# A nanobody against a putative 2'-deoxynucleoside 5'-phosphate N-hydrolase 1

The starting design is a 115-residue nanobody that sets all three CDR loops against its target, a putative 2'-deoxynucleoside 5'-phosphate N-hydrolase 1. Every structure and binding outcome here comes from prediction, and none from measurement.

Target sequence: MDIYFAGSIRGGRSDTALYADLIDVLENHGTVLTEHVGTDAVEKKEAVAGLTDVDIYEQDLAWLRQADVVVAEVTTPSLGVGYELGRAVAWEKPICCLYRPSSEHDLSAMIRGNDTVDLLEYETVAGVKADLEAFLHRH

Starting design: QLQLVESGGGLVQAGGSMRLSCAASRNIQSHLMGWHRQAPGKQRELVAKIFVTKTGYADSVKGRFTISRDNTKNTVYLQMNSLKVEDTAVYYCAALDLFLGKEYWGQGTQVTVSS

Computed backbone of the complex, before any changes:
């Protein structure tokens, strides 16, 4: 199964470690396709030289369309994640959103109020693993 | 933890060809994959890169080297044709996770081009 994983890296290094752990769980169940940030966030600029915003947008959208399911970490707000979730809803893809209520960020009503999305509130990867795997199994 | 293992290096005559392989321990479909090289006394330089199907090359190897990938084998290749003595270097496979910002490196494989 192809799994599209989305999340904001704007929340700093603790979020990237958390996302890596979530991706490790997902990779036991399928091929994980990640969204990626613009080239400005990448320290190794020579490696990303020649990648444009058009290249990134087109590739991420193609992977989003290819995916069987979408898993999004939505604790830290991101316009990109919000856009991708909107496209996935319109394409009627199965969507699981992961949210940590302990964060300083309130979850948008556009996500919390959308009953077509599975919302899992959690604090640790170990604590959400079973529910996340149950979502993957259903789809 | 993503691990990369290079193979295929060795001794080759100038004008010859050689194919390097980089085997990844996990799915690399979303990674920017690259080959770098370091000649004695020189800084490491990017030789070729591939992101999905988009490729890029250093000017010194354009038209002679081709990067490709096989996602079913989690493997990236570097086909090196028309080899020159100045291509002699240790060649490193690298993976850049563009989402997490993490960089992974192989141990390198020696390519020696004799005149």

Numbering runs sequentially along each chain, without an antibody scheme. In CDR1, binder R26 forms a salt bridge with target D24, while N27 and S30 hydrogen-bond to the backbone of a target strand. In CDR2, F51 and V52 lean on the helix bearing target Q59 and W63. In CDR3, F99 lies among target F5, G7, I9, Y19, I23, T34 and E35. Each step alters the parent, the best design up to that point, and is judged against it.

Step 1. The swaps are L32->I/V52->G/E103->D. In the parent, L32 touches target A47 and V48, V52 meets target Q59 and W63, and E103 rests on target K44. The variant behaves in prediction as a greatly improved binder and becomes the parent. I32 keeps target A47, G52 only grazes the helix, and D103 forms a salt bridge with target K45. CDR1 gains hydrogen bonds to target E27 and Q66. Removing the valine may let the loops settle better, but no swap can be credited alone.

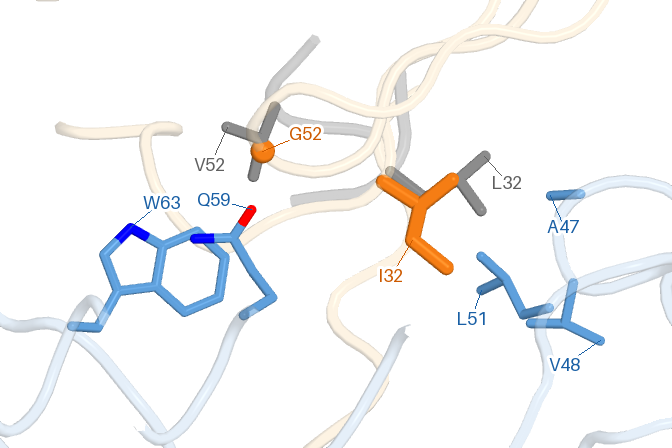
L32->I and V52->G beside target A47, V48, Q59 and W63, with old side chains gray, new ones orange and target residues blue. These views use one predicted model apiece and draw its polar contacts as dashes; the text counts only contacts that most of the models share.

Step 2. I32->L/F51->Y/T53->D alters the contact with target A47, the ring against target H36, L51, Q59 and W63, and a residue whose backbone bonds to target Q59. Applied to the parent, the set yields a looser predicted binder and is dropped. L32 regains target V48, Y51 trades target H36 for a hydrogen bond to D60, and D53 keeps the backbone bond. CDR1 loses its bonds to target Q66 and H36, which may outweigh the gains.

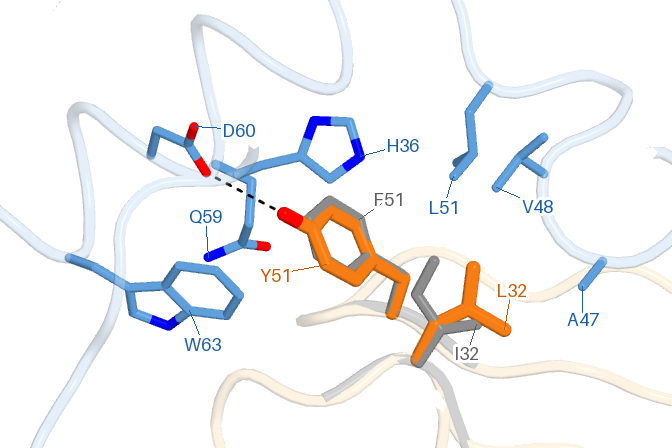
F51->Y and I32->L among target H36, A47, V48, D60 and W63.

Step 3. K54->I replaces a CDR2 lysine that lies against target D55 and forms a salt bridge with it. The swap seems to enhance predicted affinity and is kept. I54 still touches that aspartate, without the charge pairing. The contacts do not explain the gain, though salt bridges open to water often contribute little.

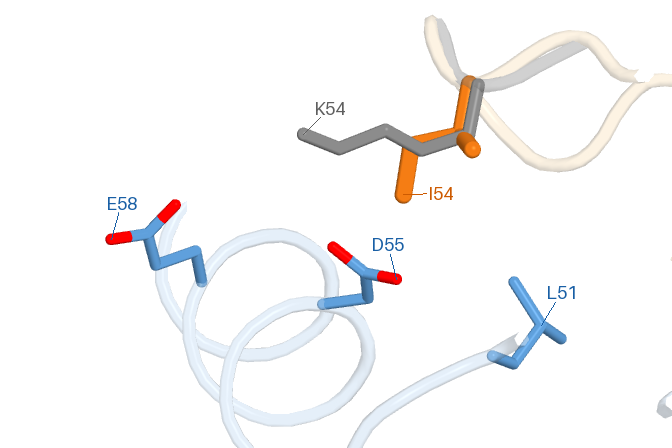
K54->I near target L51, D55 and E58.

Step 4. F51->L removes the ring that meets target H36, L51, Q59 and W63. In computed standing the variant underperforms the parent, which is retained. The leucine reaches only target H36 and W63, suggesting that it is too small to span this surface.

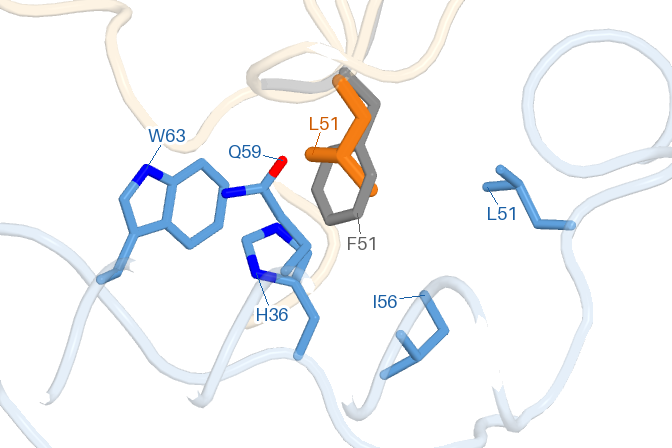
F51->L among target H36, L51, Q59 and W63.

Step 5. S30->L replaces a serine that touches target L33 and W63, hydrogen-bonds to target T34, and bonds through its own backbone to target H36. Assessed computationally, the variant falls far below the parent and is discarded. It has no reliable modelled placement, so its contacts are unknown. Leucine adds bulk and lacks a hydroxyl, either of which could upset the fit against the strand.

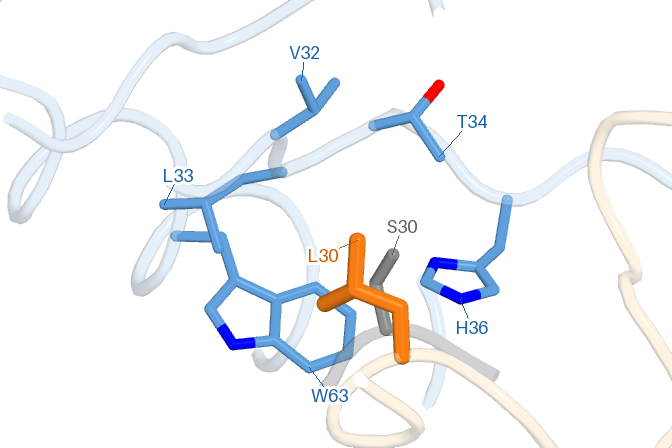
S30->L beside target L33, T34, H36 and W63.

Step 6. G52->V/T53->D/D103->E changes the glycine skimming target Q59 and W63, the threonine backbone-bonded to target Q59, and the partner of target K45. Following these swaps, the modelled complex is much less stable, and the parent stands. V52 presses on the helix again, D53 has no lasting contact, and E103 keeps the salt bridge. The bond from binder Q29 to target Q66 disappears. As in step 1, bulk at position 52 may be unwelcome, although D53 could share the blame.

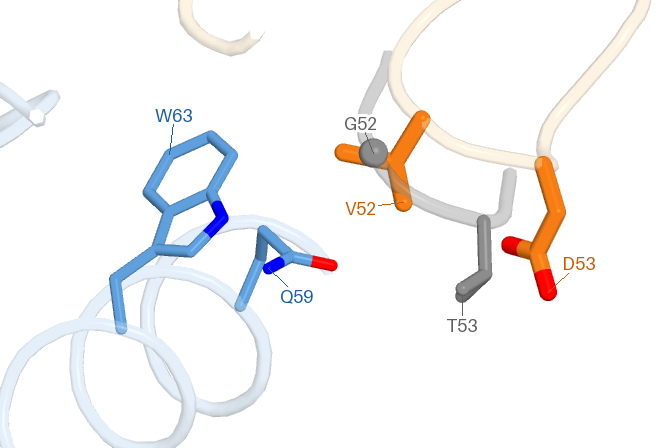
G52->V and T53->D beside target Q59 and W63.

Step 7. The swaps are I32->G/K49->V/L100->V. I32 touches target A47, K49 bonds to the backbone of target A47 and A49, and L100 rests on target T16 and A20. The variant behaves as a severely compromised binder in prediction and is set aside. No dependable pose emerges. Shortening all these side chains probably removes support from every loop, but their shares cannot be separated.

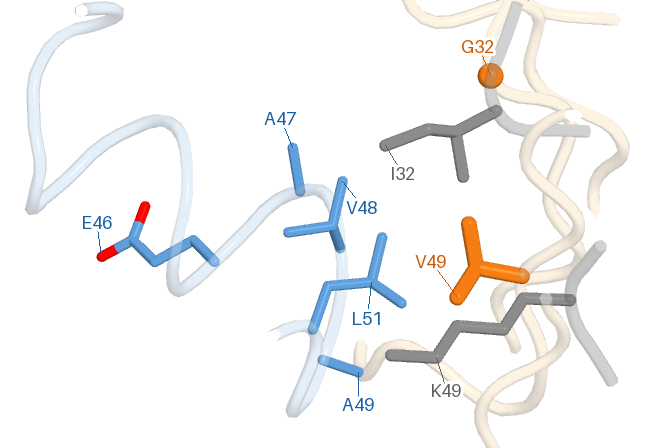
K49->V and I32->G near target E46, A47, V48 and A49.

Step 8. S30->T/L96->Y changes the serine bonded to target T34 and a CDR3 leucine touching target K45. Applied to the parent, the pair yields a tighter predicted binder and is carried forward. T30 preserves the serine's contacts, and Y96 reaches target A47 as well as K45. The backbones of binder L98 and F99 gain hydrogen bonds to target R13. The larger ring may help seat CDR3, though neither swap is tested alone.

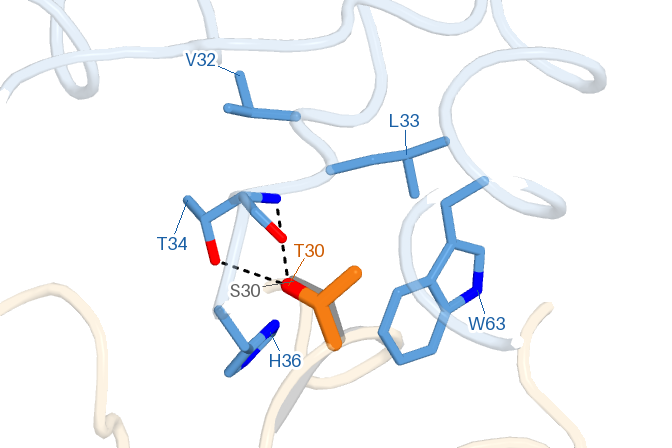
S30->T beside target L33, T34, H36 and W63.

Step 9. I54->Q/F99->V alters the contact with target D55 and the ring in the pocket lined by target F5, I9, Y19 and I23. The pair seems to diminish predicted affinity sharply and is dropped. Q54 still touches target D55, but V99 reaches only target Y19 and T34, and the bonds to target R13 vanish. An underfilled hydrophobic pocket is the likelier cause, although the swaps are not separated.

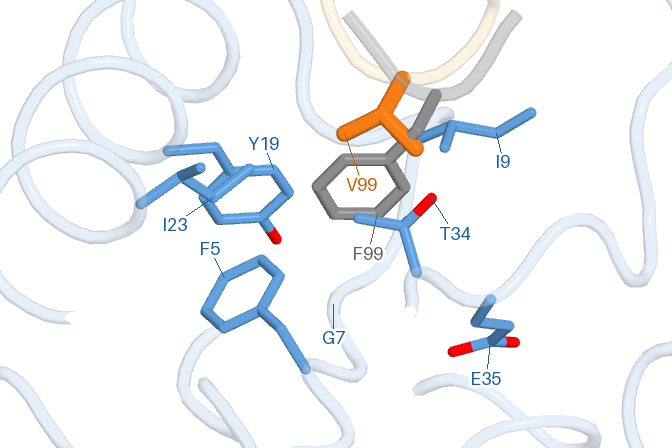
F99->V among target F5, I9, Y19, I23 and T34.

Step 10. T30->W replaces the threonine that bonds to target T34 and touches target L33 and W63. In computed standing the variant trails far behind the parent, which stays. W30 bonds to the backbone of target V32 instead of to T34, and CDR3 loses its bonds to target R13. The indole apparently cannot substitute for the hydroxyl and may displace the binder.

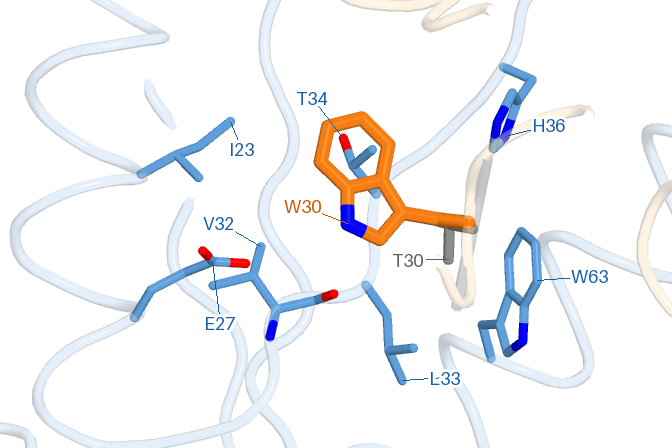
T30->W beside target V32, L33, T34, H36 and W63.

Step 11. The swaps are Q29->N/L98->I/D103->Y. Q29 bonds to target Q66, L98 lies against target H36, T39 and V48, and D103 pairs with target K45. Assessed by prediction, the variant greatly underperforms the parent and is discarded. Its placement is too uncertain to give contacts. A shorter amide, a shifted branch point and a lost charge could each contribute.

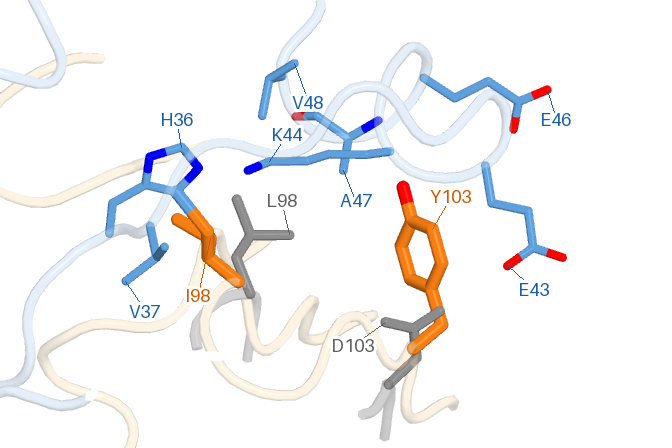
L98->I and D103->Y near target H36, K44, E46 and V48.

Step 12. I32->M lengthens the CDR1 side chain touching target A47. Following the swap, the modelled complex is about equally stable, and the parent keeps I32. M32 additionally reaches target L51. The cost of ordering a flexible methionine may offset the extra packing.

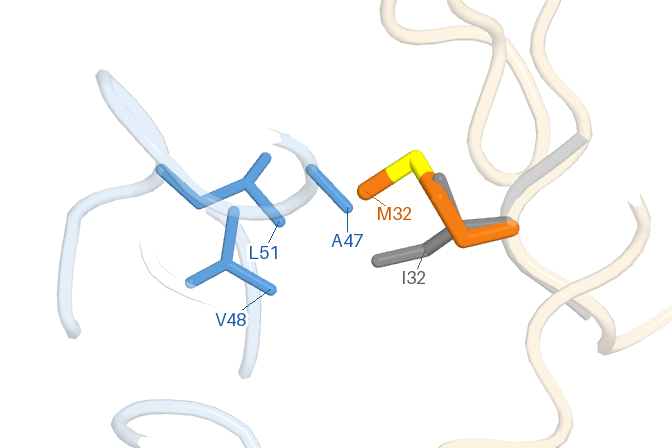
I32->M beside target A47, V48 and L51.

Step 13. T30->M exchanges the threonine bonded to target T34 for a longer, sulfur-containing residue. The variant behaves as a much poorer predicted binder and is dropped. M30 touches target L33, T34, H36 and W63, but the hydrogen bonds to T34 are gone, as is the bond from binder Q29 to target Q66. Nonpolar contact here seems a poor replacement for a small hydroxyl-bearing side chain.

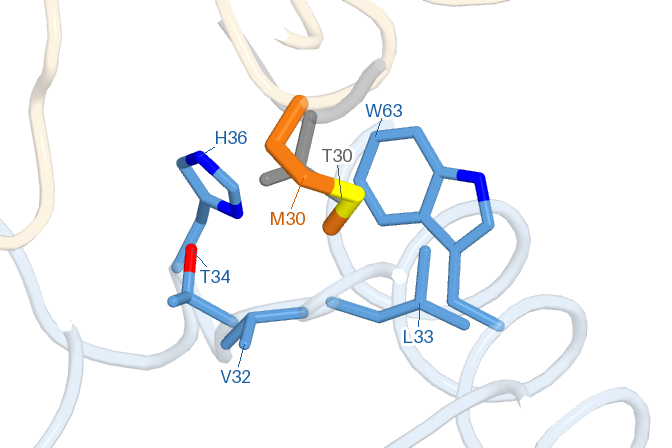
T30->M beside target L33, T34, H36 and W63.

Step 14. Q29->E/F51->Y changes the partner of target Q66 and the ring against target H36, L51, Q59 and W63. Applied to the parent, the pair yields a looser predicted binder and is not kept. E29 retains the glutamine's contacts and Y51 adds hydrogen bonds to target H36 and D60, while CDR3 loses those to target R13. Burying the tyrosine hydroxyl may cost more than it returns, though here, as in step 2, it is not the only change.

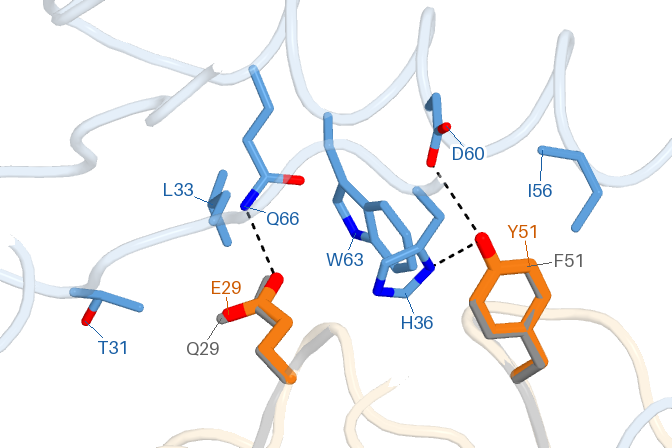
F51->Y and Q29->E among target L33, H36, D60, W63 and Q66.

Step 15. D97->S alters a CDR3 residue with no persistent target contact. The swap seems to diminish predicted affinity, so D97 stays. S97 makes no lasting contact either, yet neighboring L98 and F99 lose their backbone bonds to target R13. The aspartate may act indirectly, by shaping the loop or through its charge.

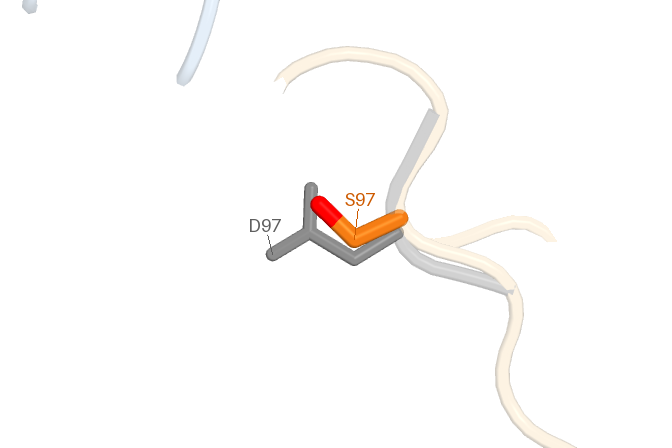
D97->S, with no target residue near enough to be drawn.

Step 16. Q29->F/T30->I replaces the residues bonded to target Q66 and T34, respectively. In computed standing the variant falls far short of the parent and is set aside. Both new side chains touch target L33, but those hydrogen bonds are lost, along with the bond from binder N27 to target V32. Isoleucine branches like threonine, which again points to the hydroxyl, although F29 may contribute.

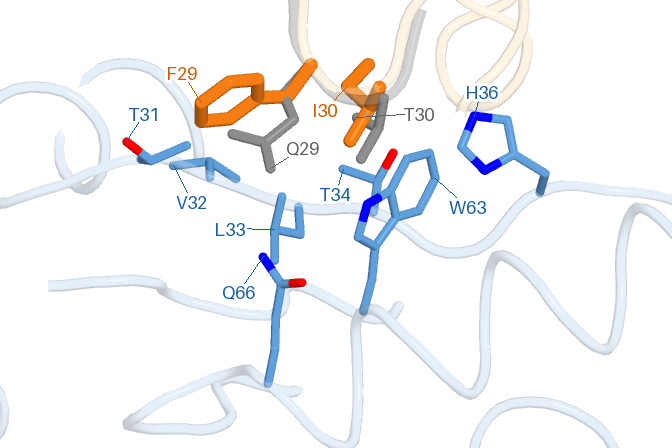
T30->I and Q29->F beside target V32, L33, T34, W63 and Q66.

Step 17. N27->H replaces an asparagine bonded to target E27 and the backbone of target V32. Assessed computationally, the variant underperforms the parent, which is retained. H27 keeps target E27 and exchanges the V32 bond for bonds to target T31 and the backbone of G30. The original bond may align CDR1 better with the strand, but the contacts alone do not explain the decline.

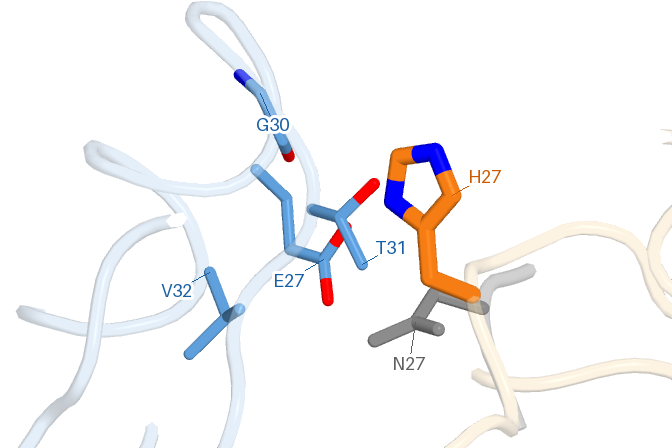
N27->H beside target E27, G30, T31 and V32.

The best design overall is the variant from step 8. It carries S30->T/L32->I/V52->G/K54->I/L96->Y/E103->D, has a confidently modelled interface, and is predicted to bind far better than the start.

Final design: QLQLVESGGGLVQAGGSMRLSCAASRNIQTHIMGWHRQAPGKQRELVAKIFGTITGYADSVKGRFTISRDNTKNTVYLQMNSLKVEDTAVYYCAAYDLFLGKDYWGQGTQVTVSS

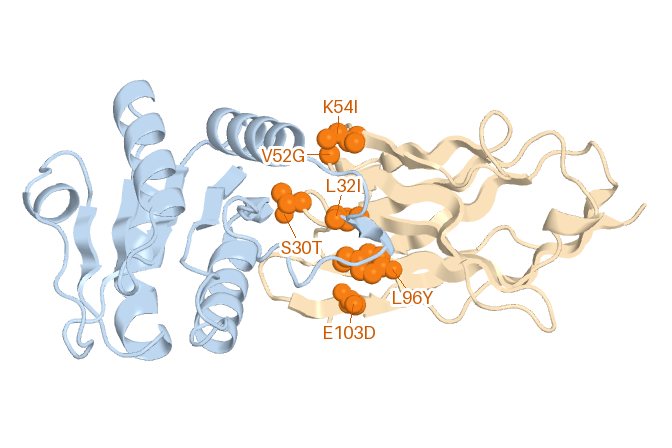
The whole final complex, with the target pale blue, the binder pale orange and side chains that differ from the start as orange spheres.

Against this target, the predictions favor a polar CDR1 along the strand and aromatic rings on the nearby nonpolar surfaces. Binder position 30 does best with a small hydroxyl-bearing residue, threonine or serine, bonded to target T34, supported by N27 and Q29 bonding to target V32, E27 and Q66. Phenylalanine is favored at 51, against target H36 and W63, and at 99, in the pocket around target Y19. Position 32 accepts isoleucine or methionine, 54 prefers isoleucine to lysine, and 97 prefers aspartate to serine despite making no steady contact. G52, Y96 and D103 belong to the favored combination, as do K49, L98 and L100, though the evidence for these, as for Q29 and F99, comes from grouped swaps.

The predictions disfavor large or nonpolar residues at 30, smaller aliphatic replacements for either phenylalanine, histidine at 27 and, less certainly, tyrosine at 51, valine at 52 and aspartate at 53. They also weigh against gaining a local contact at the expense of hydrogen bonds elsewhere in the interface.